A nanobody against Mycobacterium tuberculosis Csm2

The starting design is a nanobody of 119 residues that sits on a mostly helical surface of Csm2, a CRISPR system protein from Mycobacterium tuberculosis. All structures and binding outcomes here are computed predictions, not experimental measurements.

Target sequence: MSVIQDDYVKQAEVIRGLPKKKNGFELTTTQLRVLLSLTAQLFDEAQQSANPTLPRQLKEKVQYLRVRFVYQSGREDAVKTFVRNAKLLEALEGIGDSRDGLLRFCRYMEALAAYKKYLDPKDK

Starting nanobody: ELQLVESGGGLVQAGGSLTVSCAASGFTSSVNFDGWSRQAPGKERELVAAIDGEGSAFYADTVKGRFTISRDNAKNTLYLQMNSLKPEDTAMYYCAKFVSEGGYYDFYWGQGTQVTVSG

Folding the sequences together gives this model.
């Protein structure tokens, strides 16, 4: 069911294995920020909900988030590789209607962003 | 102006303890993903410990059980308590704050504090 492990910060070490170029990773911090920004509103909504089951409107936004990730993957080869290696589409599918699942996904995205920045601090 | 200043580094004998801290200024109060990384000469930077927005702490396997991360939101200060120090813990230690504003994420880090563990 859950693709994202309890220690999602350790799981985010997958960043280390992404393709590299002369001065860092092929994936840019900006490209990662685009994906992370897509999660921001859903993260806020999930945090404010008391219901362990996502309401229909929020579940529909999660389903649409998967579509947006596929779109960004189709535009940029570096994003496609990142989304595949971090298993983000599988993780999005595994959220189902779980509030905690959505929160964990969003926190995993933050951890991935943190790792990328730690390993490539000069990249914009 | 946003600033992170690490302090508390120094020379310590193996088996000893040390607390490093990271004072943040210019940041508005927010609950974010924060952490400590380290880099020893000739090694890749390693995320040592992190604390998420709900206060859950995470540790690299190499430090688990010996290091404790904590955060004092009132003082806007991040701490790393390091116990049972080993020579392989010798590194420059950097704190970082992961900041969210209006759906825009940014990442700040300090210039680091040196921890040297003699055997």
């Amino acid at each position: 069911m859950s693709v994202i492990q309890d220690d999602y910060v350790k799981q985010a070490e997958v960043i280390r294995g992404l393709p590299k170029k002369k001065n860092g990773f092929e994936l840019t911090t900006t490209q990662l920020r685009v994906l992370l920004s897509l999660t921001a509103q859903l993260f806020d909504e999930a945090q404010q909900s008391a219901n362990p089951t996502l309401p229909r409107q929020l579940k529909e936004k999660v389903q649409y988030l998967r579509v947006r990730f596929v779109y960004q993957s189709g535009r940029e080869d570096a994003v496609k590789t990142f989304v595949r290696n971090a298993k983000l589409l599988e993780a999005l599918e595994g959220i189902g209607d779980s509030r905690d699942g959505l929160l964990r996904f969003c926190r995993y995205m933050e951890a991935l962003a943190a790792y990328k920045k730690y390993l490539d601090p000069k990249d914009k | 102006e946003l600033q992170l200043v690490e302090s508390g580094g120094g020379l310590v004998q193996a088996g000893g303890s040390l607390t490093v801290s990271c004072a943040a200024s210019g940041f508005t109060s927010s609950v974010n993903f924060d952490g400590w990384s380290r880099q020893a000469p000739g090694k890749e930077r390693e995320l040592v410990a992190a604390i998420d927005g709900e206060g859950s702490a995470f540790y690299a396997d190499t430090v688990k059980g010996r290091f404790t991360i904590s955060r004092d939101n009132a003082k806007n200060t991040l701490y790393l308590q390091m116990n049972s120090l080993k020579p392989e813990d010798t590194a420059m230690y950097y704190c970082a704050k992961f900041v969210s504003e209006g759906g825009y994420y940014d990442f700040y880090w300090g210039q680091g504090t040196q921890v040297t563990v003699s055997g």

Numbering runs sequentially along each chain, and residues belong to the binder unless marked as the target's. F33 in CDR1 and F58 in CDR2 both rest against target Y8 and V9. In CDR3, F98 lies on target E110 and A113, Y105 on target L36 and A40, and F107 on target A114, K117 and Y118. Several framework residues also gather around target Y118. Each candidate is made from, and compared with, the best design so far, called the reference.

D106Y, in CDR3, is predicted to make the binder more potent than the starting design. Neither aspartate nor tyrosine holds a steady contact with the target, so contacts at this position do not explain the gain. This candidate becomes the reference.

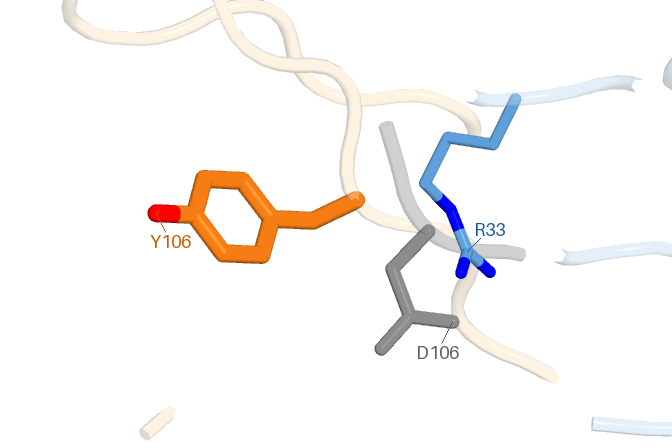
D106Y is shown near target R33, with the old side chain gray, the new one orange and the target residue blue. In every panel, a dashed line is a polar contact in that particular model; only those that persist from model to model count as bonds in the text.

With F33Y and F107G together, predicted binding suffers badly. In the reference, F33 touches target V9, A111 and A114, while F107 now meets target T29, R33 and A113. The candidate cannot be placed reliably on Csm2. Adding a hydroxyl to a nonpolar patch could be costly, as could deleting a ring, but the two effects cannot be separated. The reference stays.

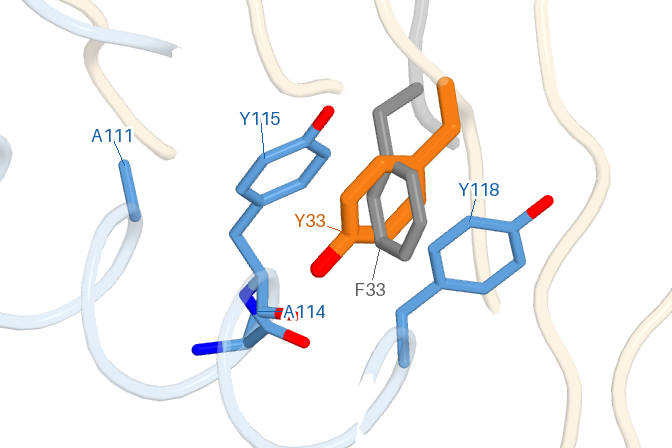
F33Y is shown with target A111, A114, Y115 and Y118, the old binder overlaid on the new pose.

The Y105W candidate is expected to bind more weakly than the reference and is set aside. Tyrosine lies against target L36, A40 and E110 and donates a hydrogen bond to that glutamate. Tryptophan trades target A40 for F43 and loses the hydrogen bond, which suggests that a larger ring is an imperfect substitute for the phenol.

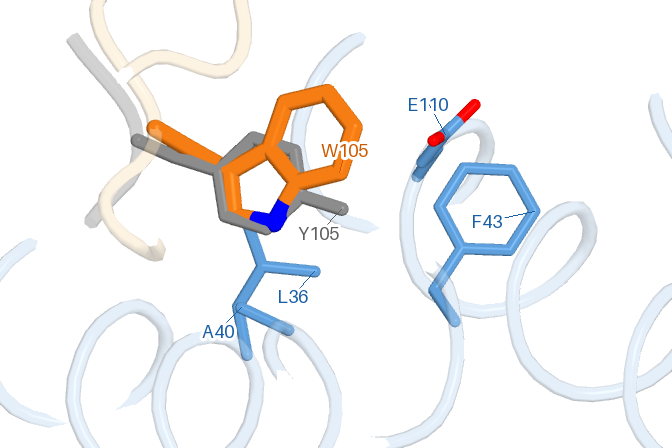
Y105W is shown with target L36, A40, F43 and E110.

Y105L is predicted to leave the binder far less potent. Of the tyrosine's partners, leucine retains only target L36, and CDR1 contacts rearrange too. Since tryptophan costs less, the reach and flat surface of an aromatic ring probably matter here. Y105 stays.

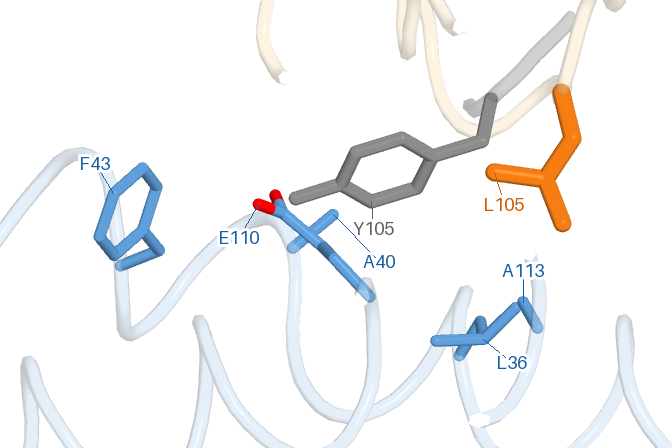
Y105L is shown with target L36, A40, F43, E110 and A113.

With N32K, G53R, E54D and the reversal Y106D, modelled binding improves slightly. The pose shifts, and in CDR1, K32 leans on target E110, where asparagine made a hydrogen bond. In CDR2, R53 reaches target F43 and forms a salt bridge with target E110, whereas glycine had no lasting partner. D54 preserves the salt bridge to target R107, and D106 grazes target K117. Positive charge near the target's glutamate plausibly helps, though no mutation is isolated. All four carry forward.

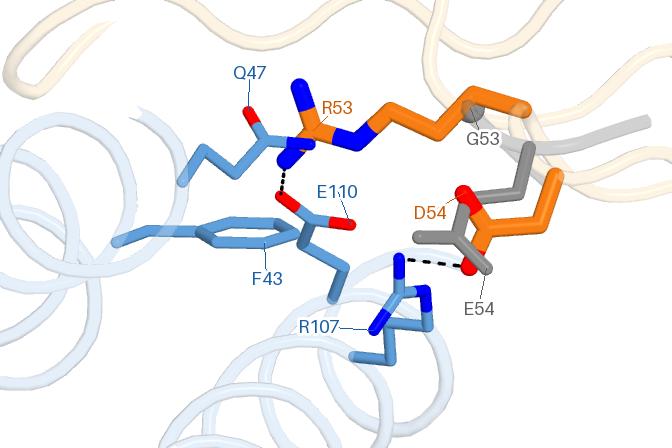
G53R and E54D are shown with target F43, Q47, R107 and E110.

The candidate carrying D54E and S100R is expected to bind more strongly. In CDR3, serine only brushed target L36, while the longer arginine lies on target A40 and pairs with target D44. Position 54 loses its salt bridge to target R107. As the pose shifts, K32 takes over from R53 in the salt bridge to target E110. The arginine's reach is a reasonable explanation, but the gain belongs to the pair, and both enter the reference.

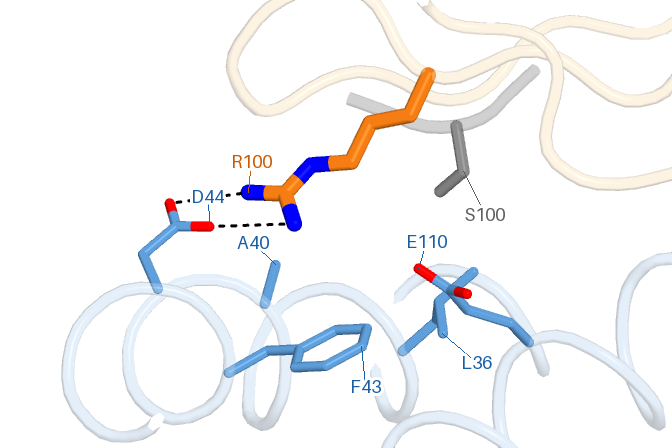
S100R is shown with target L36, A40, F43, D44 and E110.

D34W, F58T, F98L and F107A together are predicted to make the binder less potent. F58 covered target V9, K10, E13 and Y115, of which threonine retains only V9. F107 spanned target K117, Y118 and P121, of which alanine retains only K117. L98 keeps the phenylalanine's partners, and position 34 in CDR1 remains marginal. Smaller side chains at 58 and 107 may give up too much surface, and the salt bridge from K32 also disappears. None of these mutations is kept.

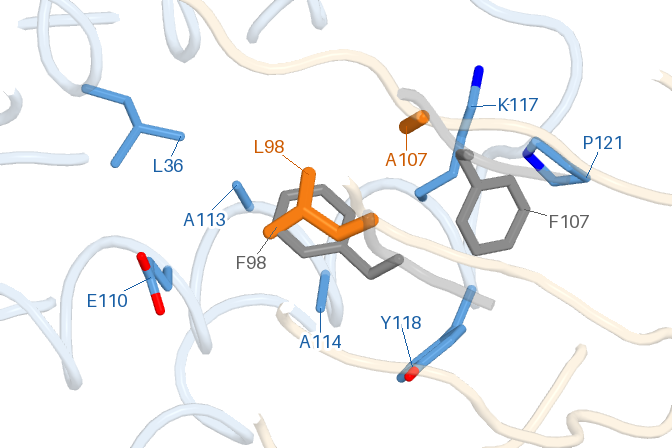
F98L and F107A are shown with target L36, E110, A113, A114, K117, Y118 and P121.

With D34Y, F58L, A96L and F107M, computed binding suffers. L58 loses target E13, M107 holds only target Y118, and Y34 has no stable partner. At the base of CDR3, L96 still touches target Y118 but lacks alanine's backbone hydrogen bond to it. Hydrophobic character alone may not replace the two rings, although four simultaneous mutations leave the cause open. The reference is unchanged.

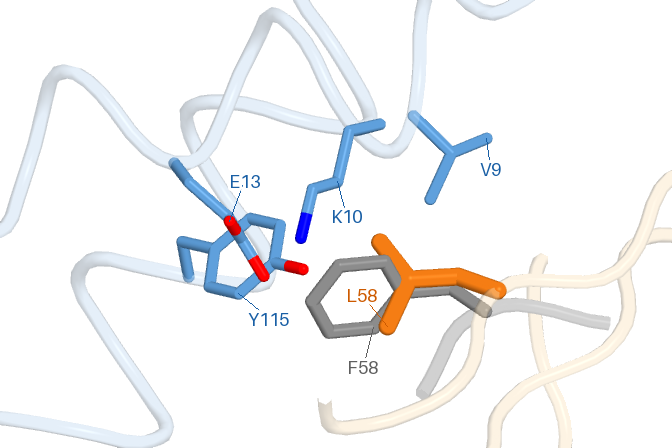
F58L is shown with target V9, K10, E13 and Y115.

The A96Y candidate is expected to bind slightly more strongly. Alanine touched target Y118 and hydrogen-bonded to it through the backbone, yet tyrosine makes no steady contact. The pose shifts: framework R45 gains a backbone hydrogen bond to target Y118, E54 pairs with target R107, and some other contacts lapse. The benefit therefore seems indirect. Y96 joins the reference.

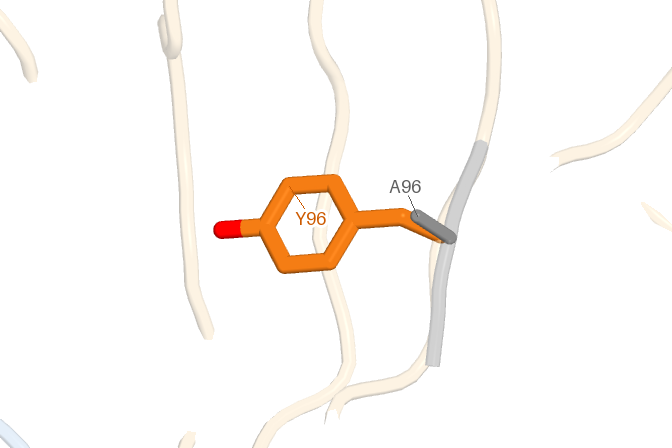
A96Y is shown with the old binder overlaid on the new pose and no target residue near enough to draw.

F98E is predicted to make the binder far less potent. The reference's ring lies across target A113, A114 and K117, and with glutamate no dependable pose emerges. Two alanines offer a carboxylate little compensation for shedding its water, which likely contributes. F98 stays.

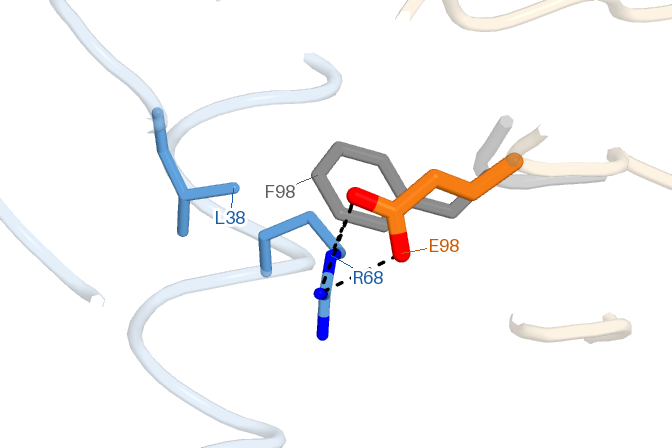
F98E is shown with target L38 and R68, the old binder overlaid on the new pose.

With F98Y and F107V, predicted binding falls sharply. The two phenylalanines share target A114 and K117, and the candidate's placement is too uncertain to assign new contacts. An added hydroxyl, a smaller neighbour or both may disrupt this joint packing. Neither mutation is kept.

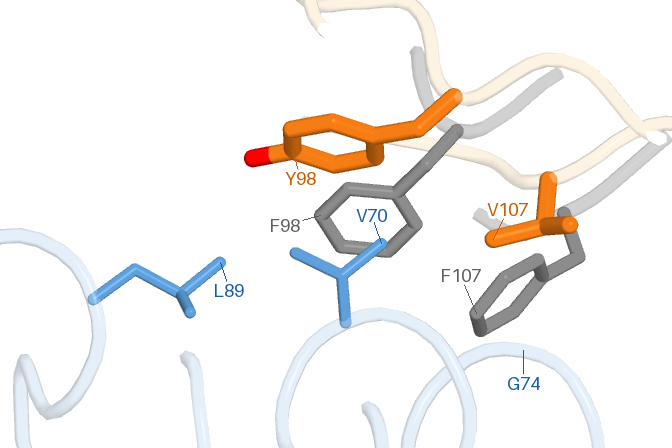
F98Y and F107V are shown with target V70, G74 and L89, the old binder overlaid on the new pose.

The candidate with R53S and R100W is expected to bind about as well as the reference. By now R53 merely skims target Q47, and R100 target A40. Serine makes a hydrogen bond to target R107, and tryptophan settles on target L36 and A40. The new contacts bring no clear advantage, and neither arginine appears essential in this pose. The reference stands.

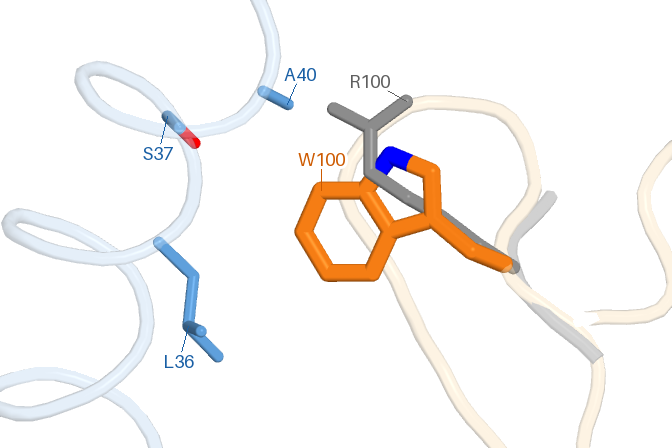
R100W is shown with target L36, S37 and A40.

F98E combined with Y105W is predicted to leave the binder far less potent. The pose is different: E98 leaves target A113, A114 and K117 for target Y64 and R68, while W105 leaves target L36 and A113 for a patch including target L38, Q41 and L42. Both mutations were unfavorable separately, and new hydrogen bonds and a salt bridge elsewhere apparently do not repay the lost packing. The candidate is dropped.

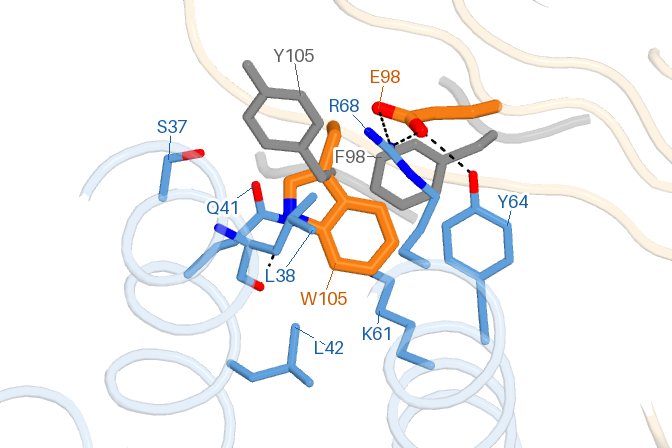
Y105W and F98E are shown with target L38, Q41, L42, K61, Y64 and R68, the old binder overlaid on the new pose.

With F33L, modelled binding suffers greatly. Phenylalanine spans target Y8, V9, E110 and A111, whereas leucine reaches only A111 among them, and neighbouring K32 loses its salt bridge. The ring seems to tie two segments of the target to CDR1 in a way leucine cannot. F33 stays.

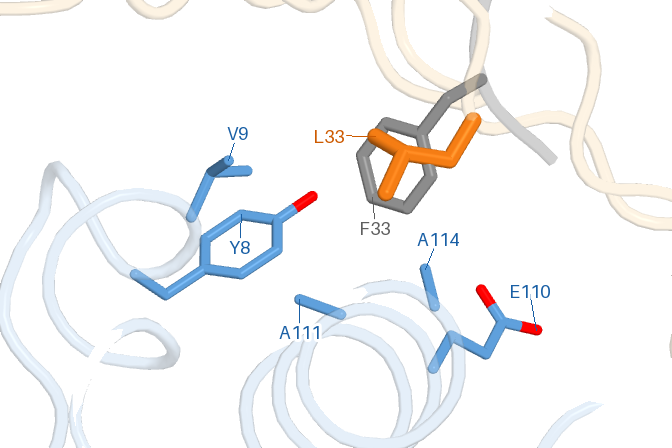
F33L is shown with target Y8, V9, E110, A111 and A114.

The best design overall is the reference established by A96Y, which has a confidently modelled interface and is predicted to bind far better than the start. It carries N32K, G53R, A96Y and S100R, with positions 54 and 106 back at their starting residues.

Final nanobody: ELQLVESGGGLVQAGGSLTVSCAASGFTSSVKFDGWSRQAPGKERELVAAIDREGSAFYADTVKGRFTISRDNAKNTLYLQMNSLKPEDTAMYYCYKFVREGGYYDFYWGQGTQVTVSG

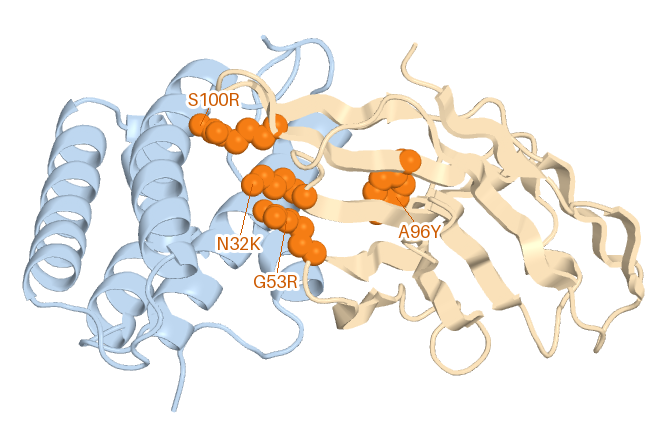
The final complex is shown with the target pale blue, the binder pale orange and side chains that differ from the start as orange spheres.

Against Csm2, the predictions favor aromatic rings laid over an alanine-rich helical surface. The clearest cases are phenylalanine at 33, bridging target V9 and A111, phenylalanine at 98, over target A113 and A114, and tyrosine at 105, beside target L36. They also favor keeping F58 near target V9 and F107 near target K117 and Y118, though that evidence comes only from combined mutations.

Around this core, the favored design matches charges, with K32 facing target E110, E54 facing target R107, and framework D61 and K64 facing target K10 and D7. Framework R45, L47 and W109 hold target Y118, although none of these framework positions is varied here. Positions 53 and 100 appear more tolerant, and tyrosine at 96 offers a small, probably indirect benefit. The predictions argue against shrinking the core rings, enlarging 105 to tryptophan or placing a negative charge at 98.